# A minibinder against a Bacillaceae DUF5659 protein

The starting design is an 86-residue helical minibinder, modelled against a DUF5659 domain-containing protein from Bacillaceae. All structures and binding outcomes here are predicted; none has been measured.

Target sequence: MIKEKYYFCYSTNLSEYLREEKGIEAICNAFHHKTKKRFWLFEKTDELKIALAEYTKNGNNLGLR

Starting binder: SDEANPIRAISRLVRRLRRGESSPSLRPFYREPELLIEFMKRAFADFPRAMRRLRRLAREVAREPDVAAKLRRVLDRSERILRDLQ

The binder lies across the target's strands. From its second helix, Pro28 rests on target Tyr6 and Ile27, and Phe29 on target Ile27, Cys28 and Leu41. From its third, Leu35 meets target Ile2, Tyr6, Phe8 and Leu41, while Phe39 covers target Cys28, Ala30 and Phe39. Binder Glu32 and Arg42 add polar contacts.

Each trial makes substitutions in the template, the best design so far, and is judged against it.

## Trial 1: E32D

E32D performs about level with the template in silico and is not adopted. In this binder loop, aspartate keeps glutamate's salt bridge to target Lys5 and its packing on Tyr6, adding a hydrogen bond to that tyrosine. Binder Arg31 also pairs with target Glu43, yet the extra contacts bring no evident advantage.

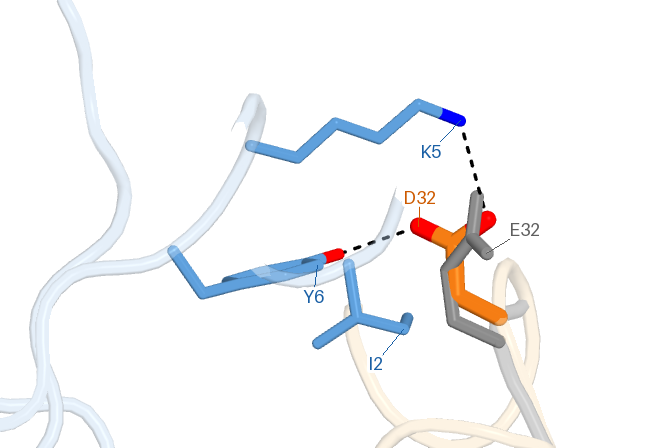
E32D beside target Ile2, Lys5 and Tyr6, with the old side chain gray, the new one orange and target residues blue. Throughout, dashed lines are the polar contacts of just the one model drawn; the text counts only contacts that most of the models share.

## Trial 2: L35A and R42A

Together, L35A and R42A greatly underperform in silico. In the template, Leu35 fills a hydrophobic patch, while Arg42 lies against target Phe8, His32 and Phe39 and hydrogen-bonds to Tyr10. The variant cannot be reliably placed. Lost packing is a plausible cause, though neither truncation is tested alone here.

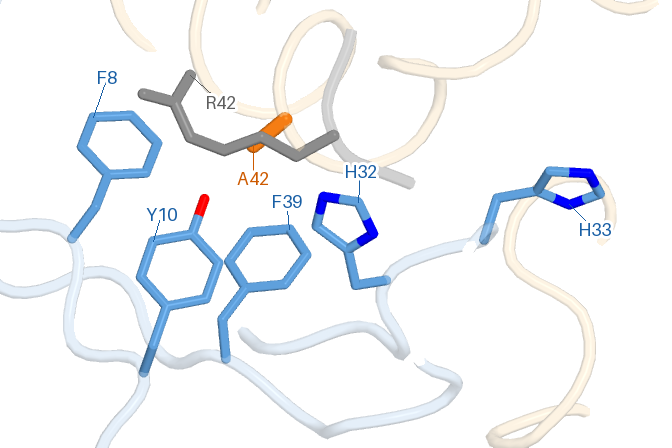
R42A with target Phe8, Tyr10, His32, His33 and Phe39.

## Trial 3: P24F, R42S and A45Y

The combination of P24F, R42S and A45Y also underperforms by a wide margin, leaving its position uncertain. Binder Pro24, on target Ile27 and Cys28, may help shape its loop. Serine lacks the reach of Arg42, and tyrosine adds bulk where Ala45 only grazes target His33. Their effects cannot be separated.

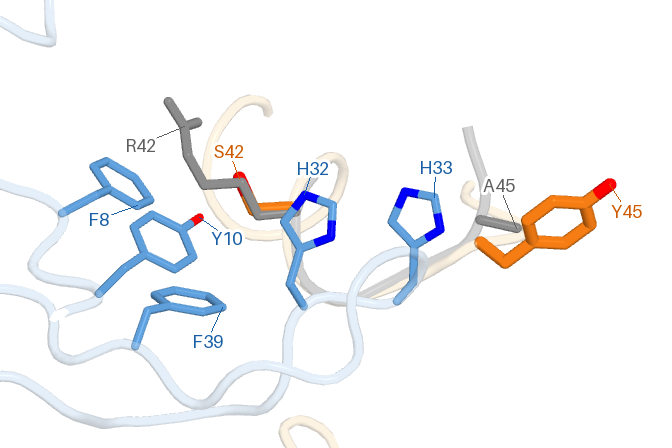
R42S and A45Y near target Phe8, Tyr10, His32 and His33.

## Trial 4: F39W

F39W underperforms the template in silico. Binder Phe39 sits over target Cys28, Ala30 and Phe39, and no dependable arrangement emerges with tryptophan. Since both are aromatic, the site appears sensitive to ring size or shape.

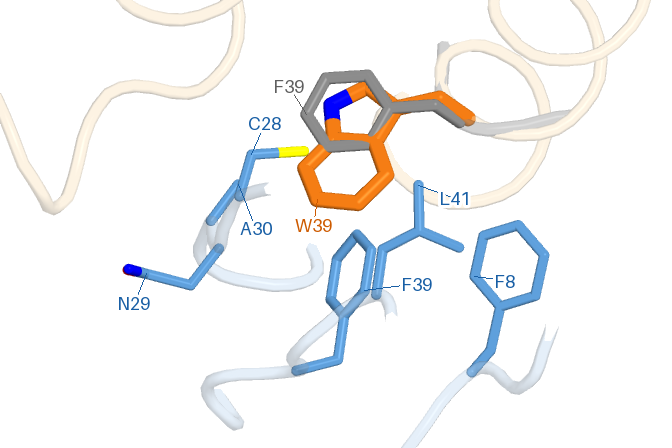
F39W amid target Phe8, Cys28, Ala30, Phe39 and Leu41.

## Trial 5: F29R

With F29R, the design underperforms, and its docking is unresolved. The substitution brings a charge to where phenylalanine meets target Ile27, Cys28 and Leu41. These nonpolar neighbours probably offer little compensation for stripping water from arginine.

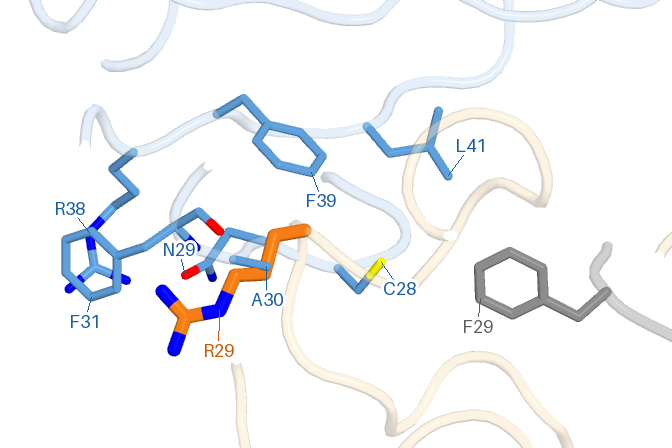
F29R laid onto the template's pose, near target Cys28, Phe39 and Leu41.

## Trial 6: A43Y and F44N

Pairing A43Y with F44N underperforms in silico and yields no trustworthy complex. Binder Ala43 lies just within reach of target Ala30, Phe31, His33 and Phe39, so tyrosine may crowd them. Binder Phe44 hydrogen-bonds to target His33 through the backbone, which asparagine could disturb by reshaping the loop.

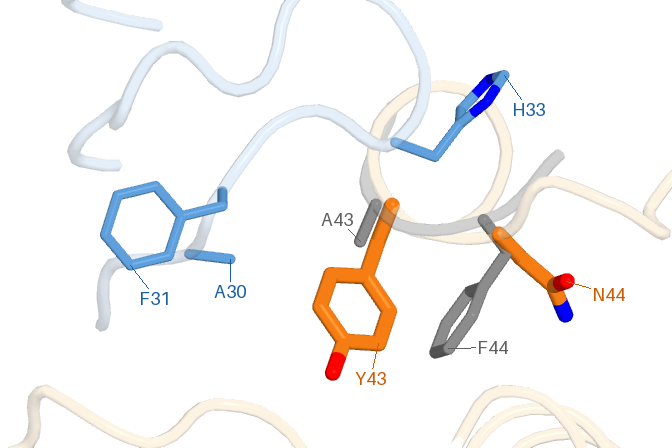
A43Y and F44N with target Ala30, Phe31 and His33.

## Trial 7: R42H and A45Y

R42H with A45Y outperforms the template in silico, and both substitutions are carried forward. Binder His42 retains arginine's packing on target Phe8 and Phe39 and its hydrogen bond to Tyr10, and now also leans on Tyr10. It gives up contacts with target His32 and His33, but the new Tyr45 settles against His32.

The whole binder shifts. Its Pro6 reaches target Phe31, and its Arg31 bonds with target Tyr6 and Glu43, while its Phe29 leaves target Leu41 and its Leu35 leaves target Phe8. The gain could reflect either substitution or the resulting fit. A45Y, also present in trial 3, is evidently acceptable in this company.

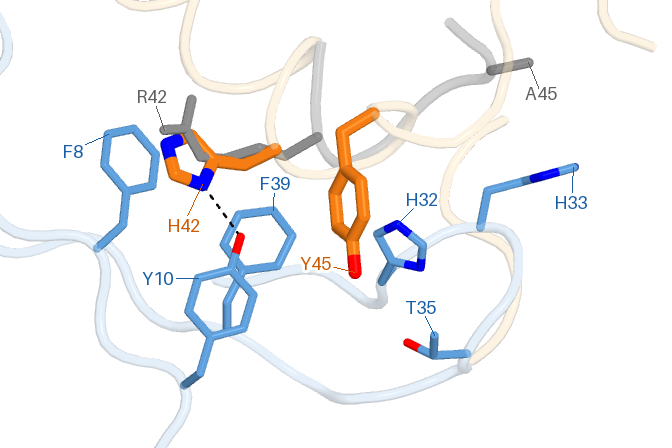
R42H and A45Y among target Phe8, Tyr10, His32, His33 and Phe39.

## Trial 8: I7Y and E32I

I7Y and E32I heavily underperform the new template, with no reliable placement. Binder Ile7 only brushes target His33, whereas Glu32 forms a salt bridge with target Lys5 and a hydrogen bond with Tyr6. Isoleucine can make neither, a plausible cost, although the larger residue at position 7 may contribute.

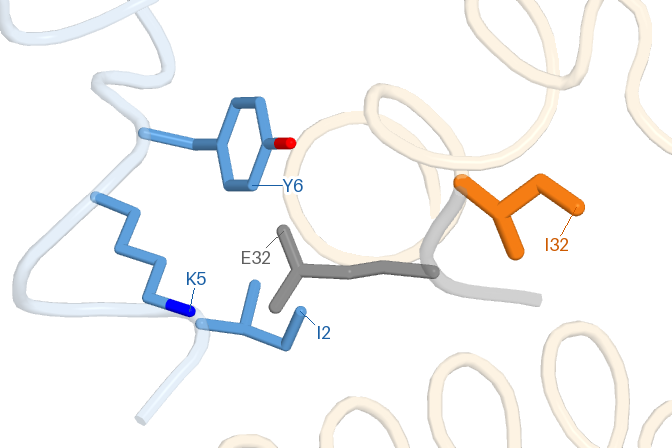
E32I superimposed on the template's pose, with target Ile2, Lys5 and Tyr6.

## Trial 9: H42A

On its own, H42A outperforms in silico and enters the template. Alanine still touches target Phe8 and Phe39 but loses histidine's packing and hydrogen bond with Tyr10; binder Phe39 also loses contact with target Phe8. The contacts do not explain the gain, though alanine's preference for helices might. The Tyr10 bond is dispensable here, which casts suspicion on L35A in trial 2, albeit in a different background.

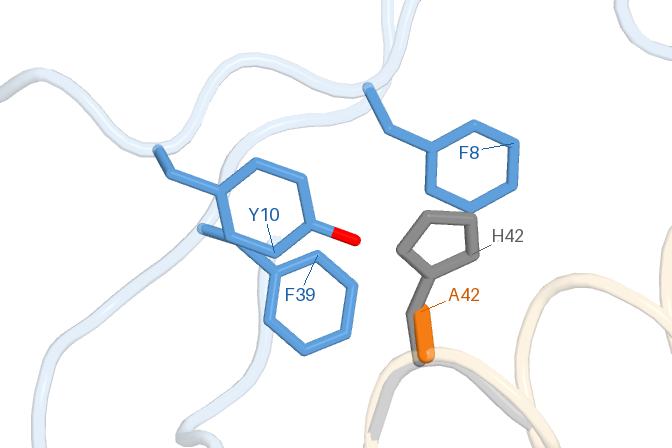
H42A facing target Phe8, Tyr10 and Phe39.

## Trial 10: R31I, L35W and E38M

The variant bearing R31I, L35W and E38M underperforms severely and finds no convincing orientation. Isoleucine cannot keep Arg31's salt bridge to target Glu43, tryptophan may overfill Leu35's patch, and methionine replaces an acid lying on target Ile2 and Phe8. Any of these could be responsible.

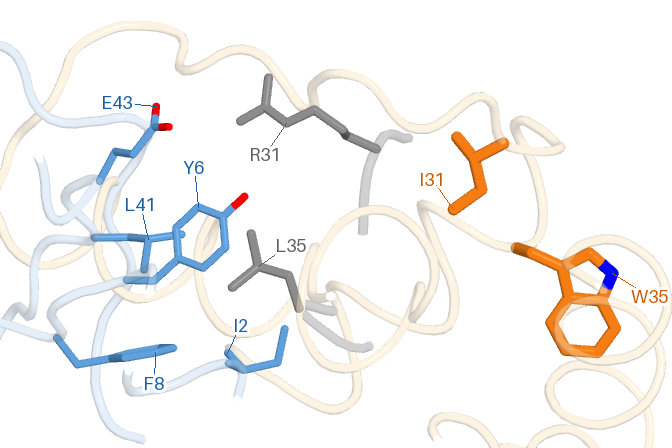
R31I and L35W laid onto the template's pose, with target Ile2, Tyr6, Phe8, Leu41 and Glu43.

## Trial 11: F29Y and F39V

In silico, F29Y plus F39V greatly underperforms, and the interface is left undefined. Valine is probably too short to replace binder Phe39 across target Cys28, Ala30, Phe39 and Leu41, and it suits helices less well. The hydroxyl added at position 29, beside target Cys28, may carry its own penalty.

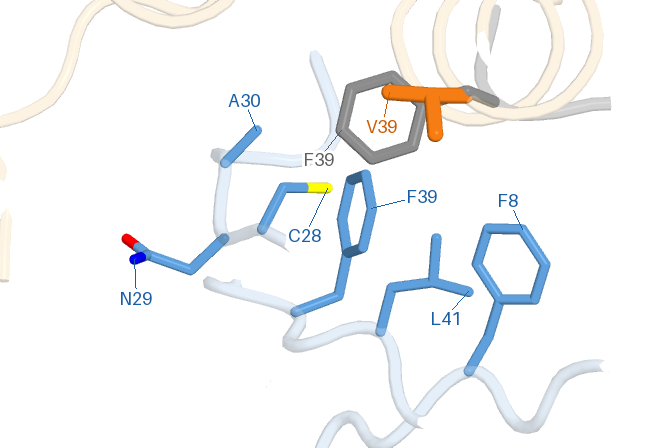
F39V with target Cys28, Ala30, Phe39 and Leu41.

## Trial 12: S25N

The single substitution S25N underperforms by a large margin. Serine and asparagine both merely skim target Ile27, so the contacts offer no explanation. An effect on the binder's loop conformation is possible.

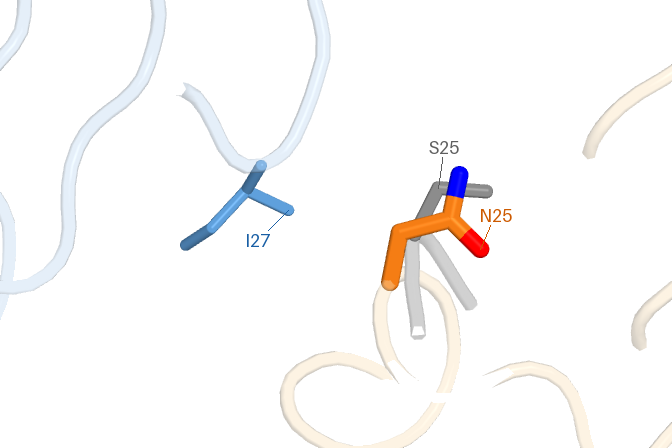
S25N next to target Ile27.

## Trial 13: P6D and E32I

Combining P6D with E32I produces a design that strongly underperforms in silico and cannot be docked with confidence. Aspartate puts a charge where binder Pro6 rests on target Phe31 and His33, and isoleucine again removes the partner of target Lys5. Two setbacks now involve E32I, but neither isolates it.

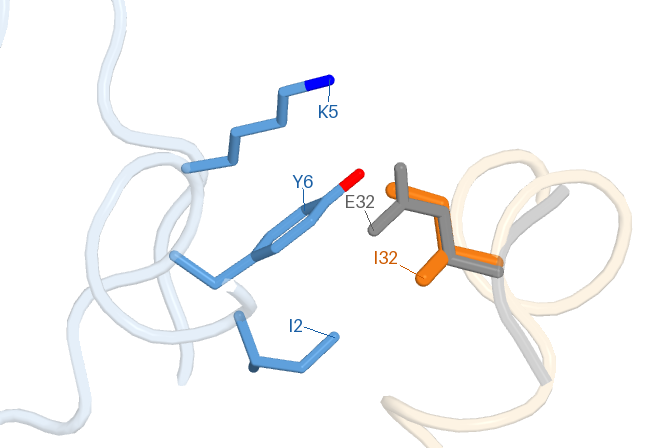
E32I near target Ile2, Lys5 and Tyr6.

## Trial 14: E3F, A4I and F29T

E3F, A4I and F29T together underperform substantially, without a credible bound geometry. Binder Glu3 grazes target Phe31 and Ala4 lies against it, so larger hydrophobic groups might crowd that ring. Alternatively, threonine may cover target Cys28 less well than Phe29 does, or unsettle the second helix.

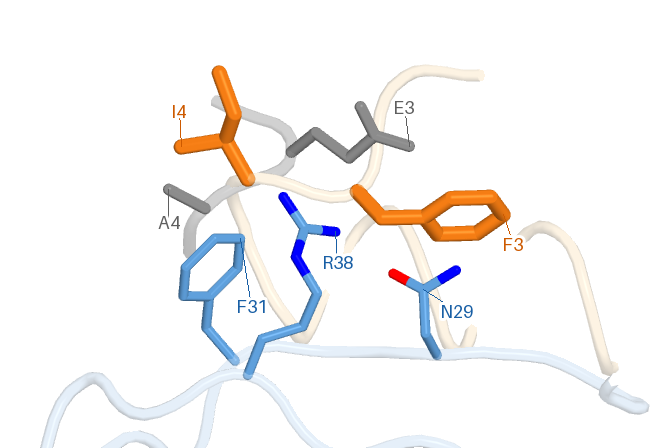
E3F and A4I beside target Asn29, Phe31 and Arg38.

## Trial 15: E34D, E38D and A43V

With E34D, E38D and A43V, the binder greatly underperforms in silico, and its placement is doubtful. Both glutamates lie against target Ile2, and Glu38 also against Phe8; aspartate preserves their charge but shortens their reach. Branched valine may disturb the backbone hydrogen bond between binder Ala43 and target His33.

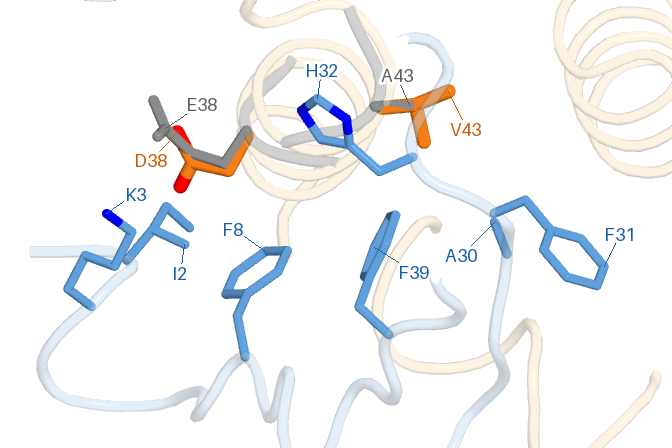
A43V and E38D overlaid on the template's pose, with target Ile2, Phe8, Ala30, His32 and Phe39.

## Trial 16: A4R, A42H and F47H

A4R, A42H and F47H jointly outperform the template in silico and are retained. Binder Arg4 keeps alanine's contact with target Phe31 and extends to Lys36. His42 recovers its packing and hydrogen bond with target Tyr10, while His47 lies on target His33 as phenylalanine did. Binder Phe39 regains target Phe8, and binder Asp46 gains a hydrogen bond to target His32.

Because alanine outperforms histidine in trial 9, the restored Tyr10 bond cannot simply take the credit. The benefit may come from the other substitutions or from the combination.

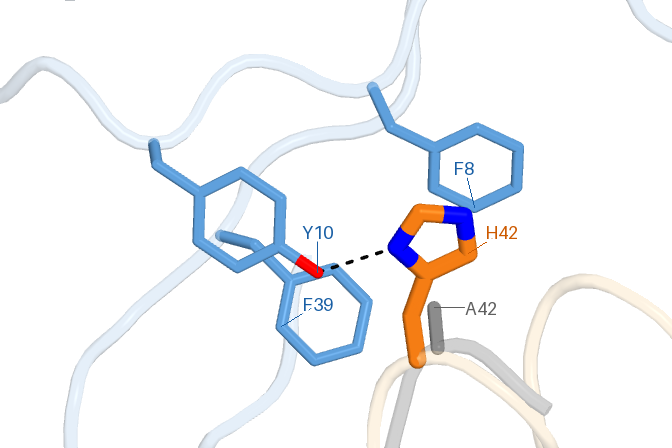
A42H with target Phe8, Tyr10 and Phe39.

## The resulting design

The design from trial 16 is the best overall. It carries A4R, R42H, A45Y and F47H, far outperforms the starting binder in silico, and has a confidently predicted interface.

Final binder: SDERNPIRAISRLVRRLRRGESSPSLRPFYREPELLIEFMKHAFYDHPRAMRRLRRLAREVAREPDVAAKLRRVLDRSERILRDLQ

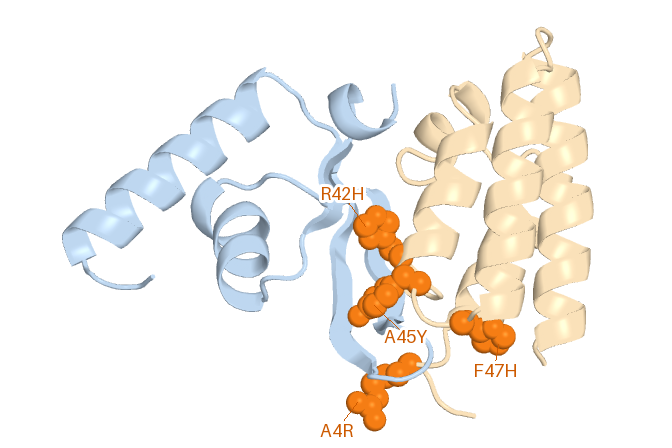
The whole final complex, with the target pale blue, the binder pale orange and side chains that differ from the start as orange spheres.

## What this target asks of a binder

The predictions favor a closely fitted hydrophobic centre over the target's strands. Phenylalanine is preferred to arginine at binder position 29 and to tryptophan at 39. Combined substitutions suggest, less directly, keeping Leu35 against target Ile2, Tyr6 and Leu41, and a small Ala43 where the backbone meets target His33.

Around this centre, the favored designs keep an acid at 32 for target Lys5, Arg31 for target Glu43, and glutamates at 34 and 38 against target Ile2. Position 42 accepts histidine or alanine. The best model also engages target Phe31, His32, His33 and Lys36 through binder Arg4, Pro6, Tyr45, Asp46 and His47, although their individual contributions are unresolved.

The predictions argue against resizing the central side chains, replacing the salt-bridging residues with hydrophobic ones, or exchanging binder Ser25 for asparagine, however lightly that position touches the target.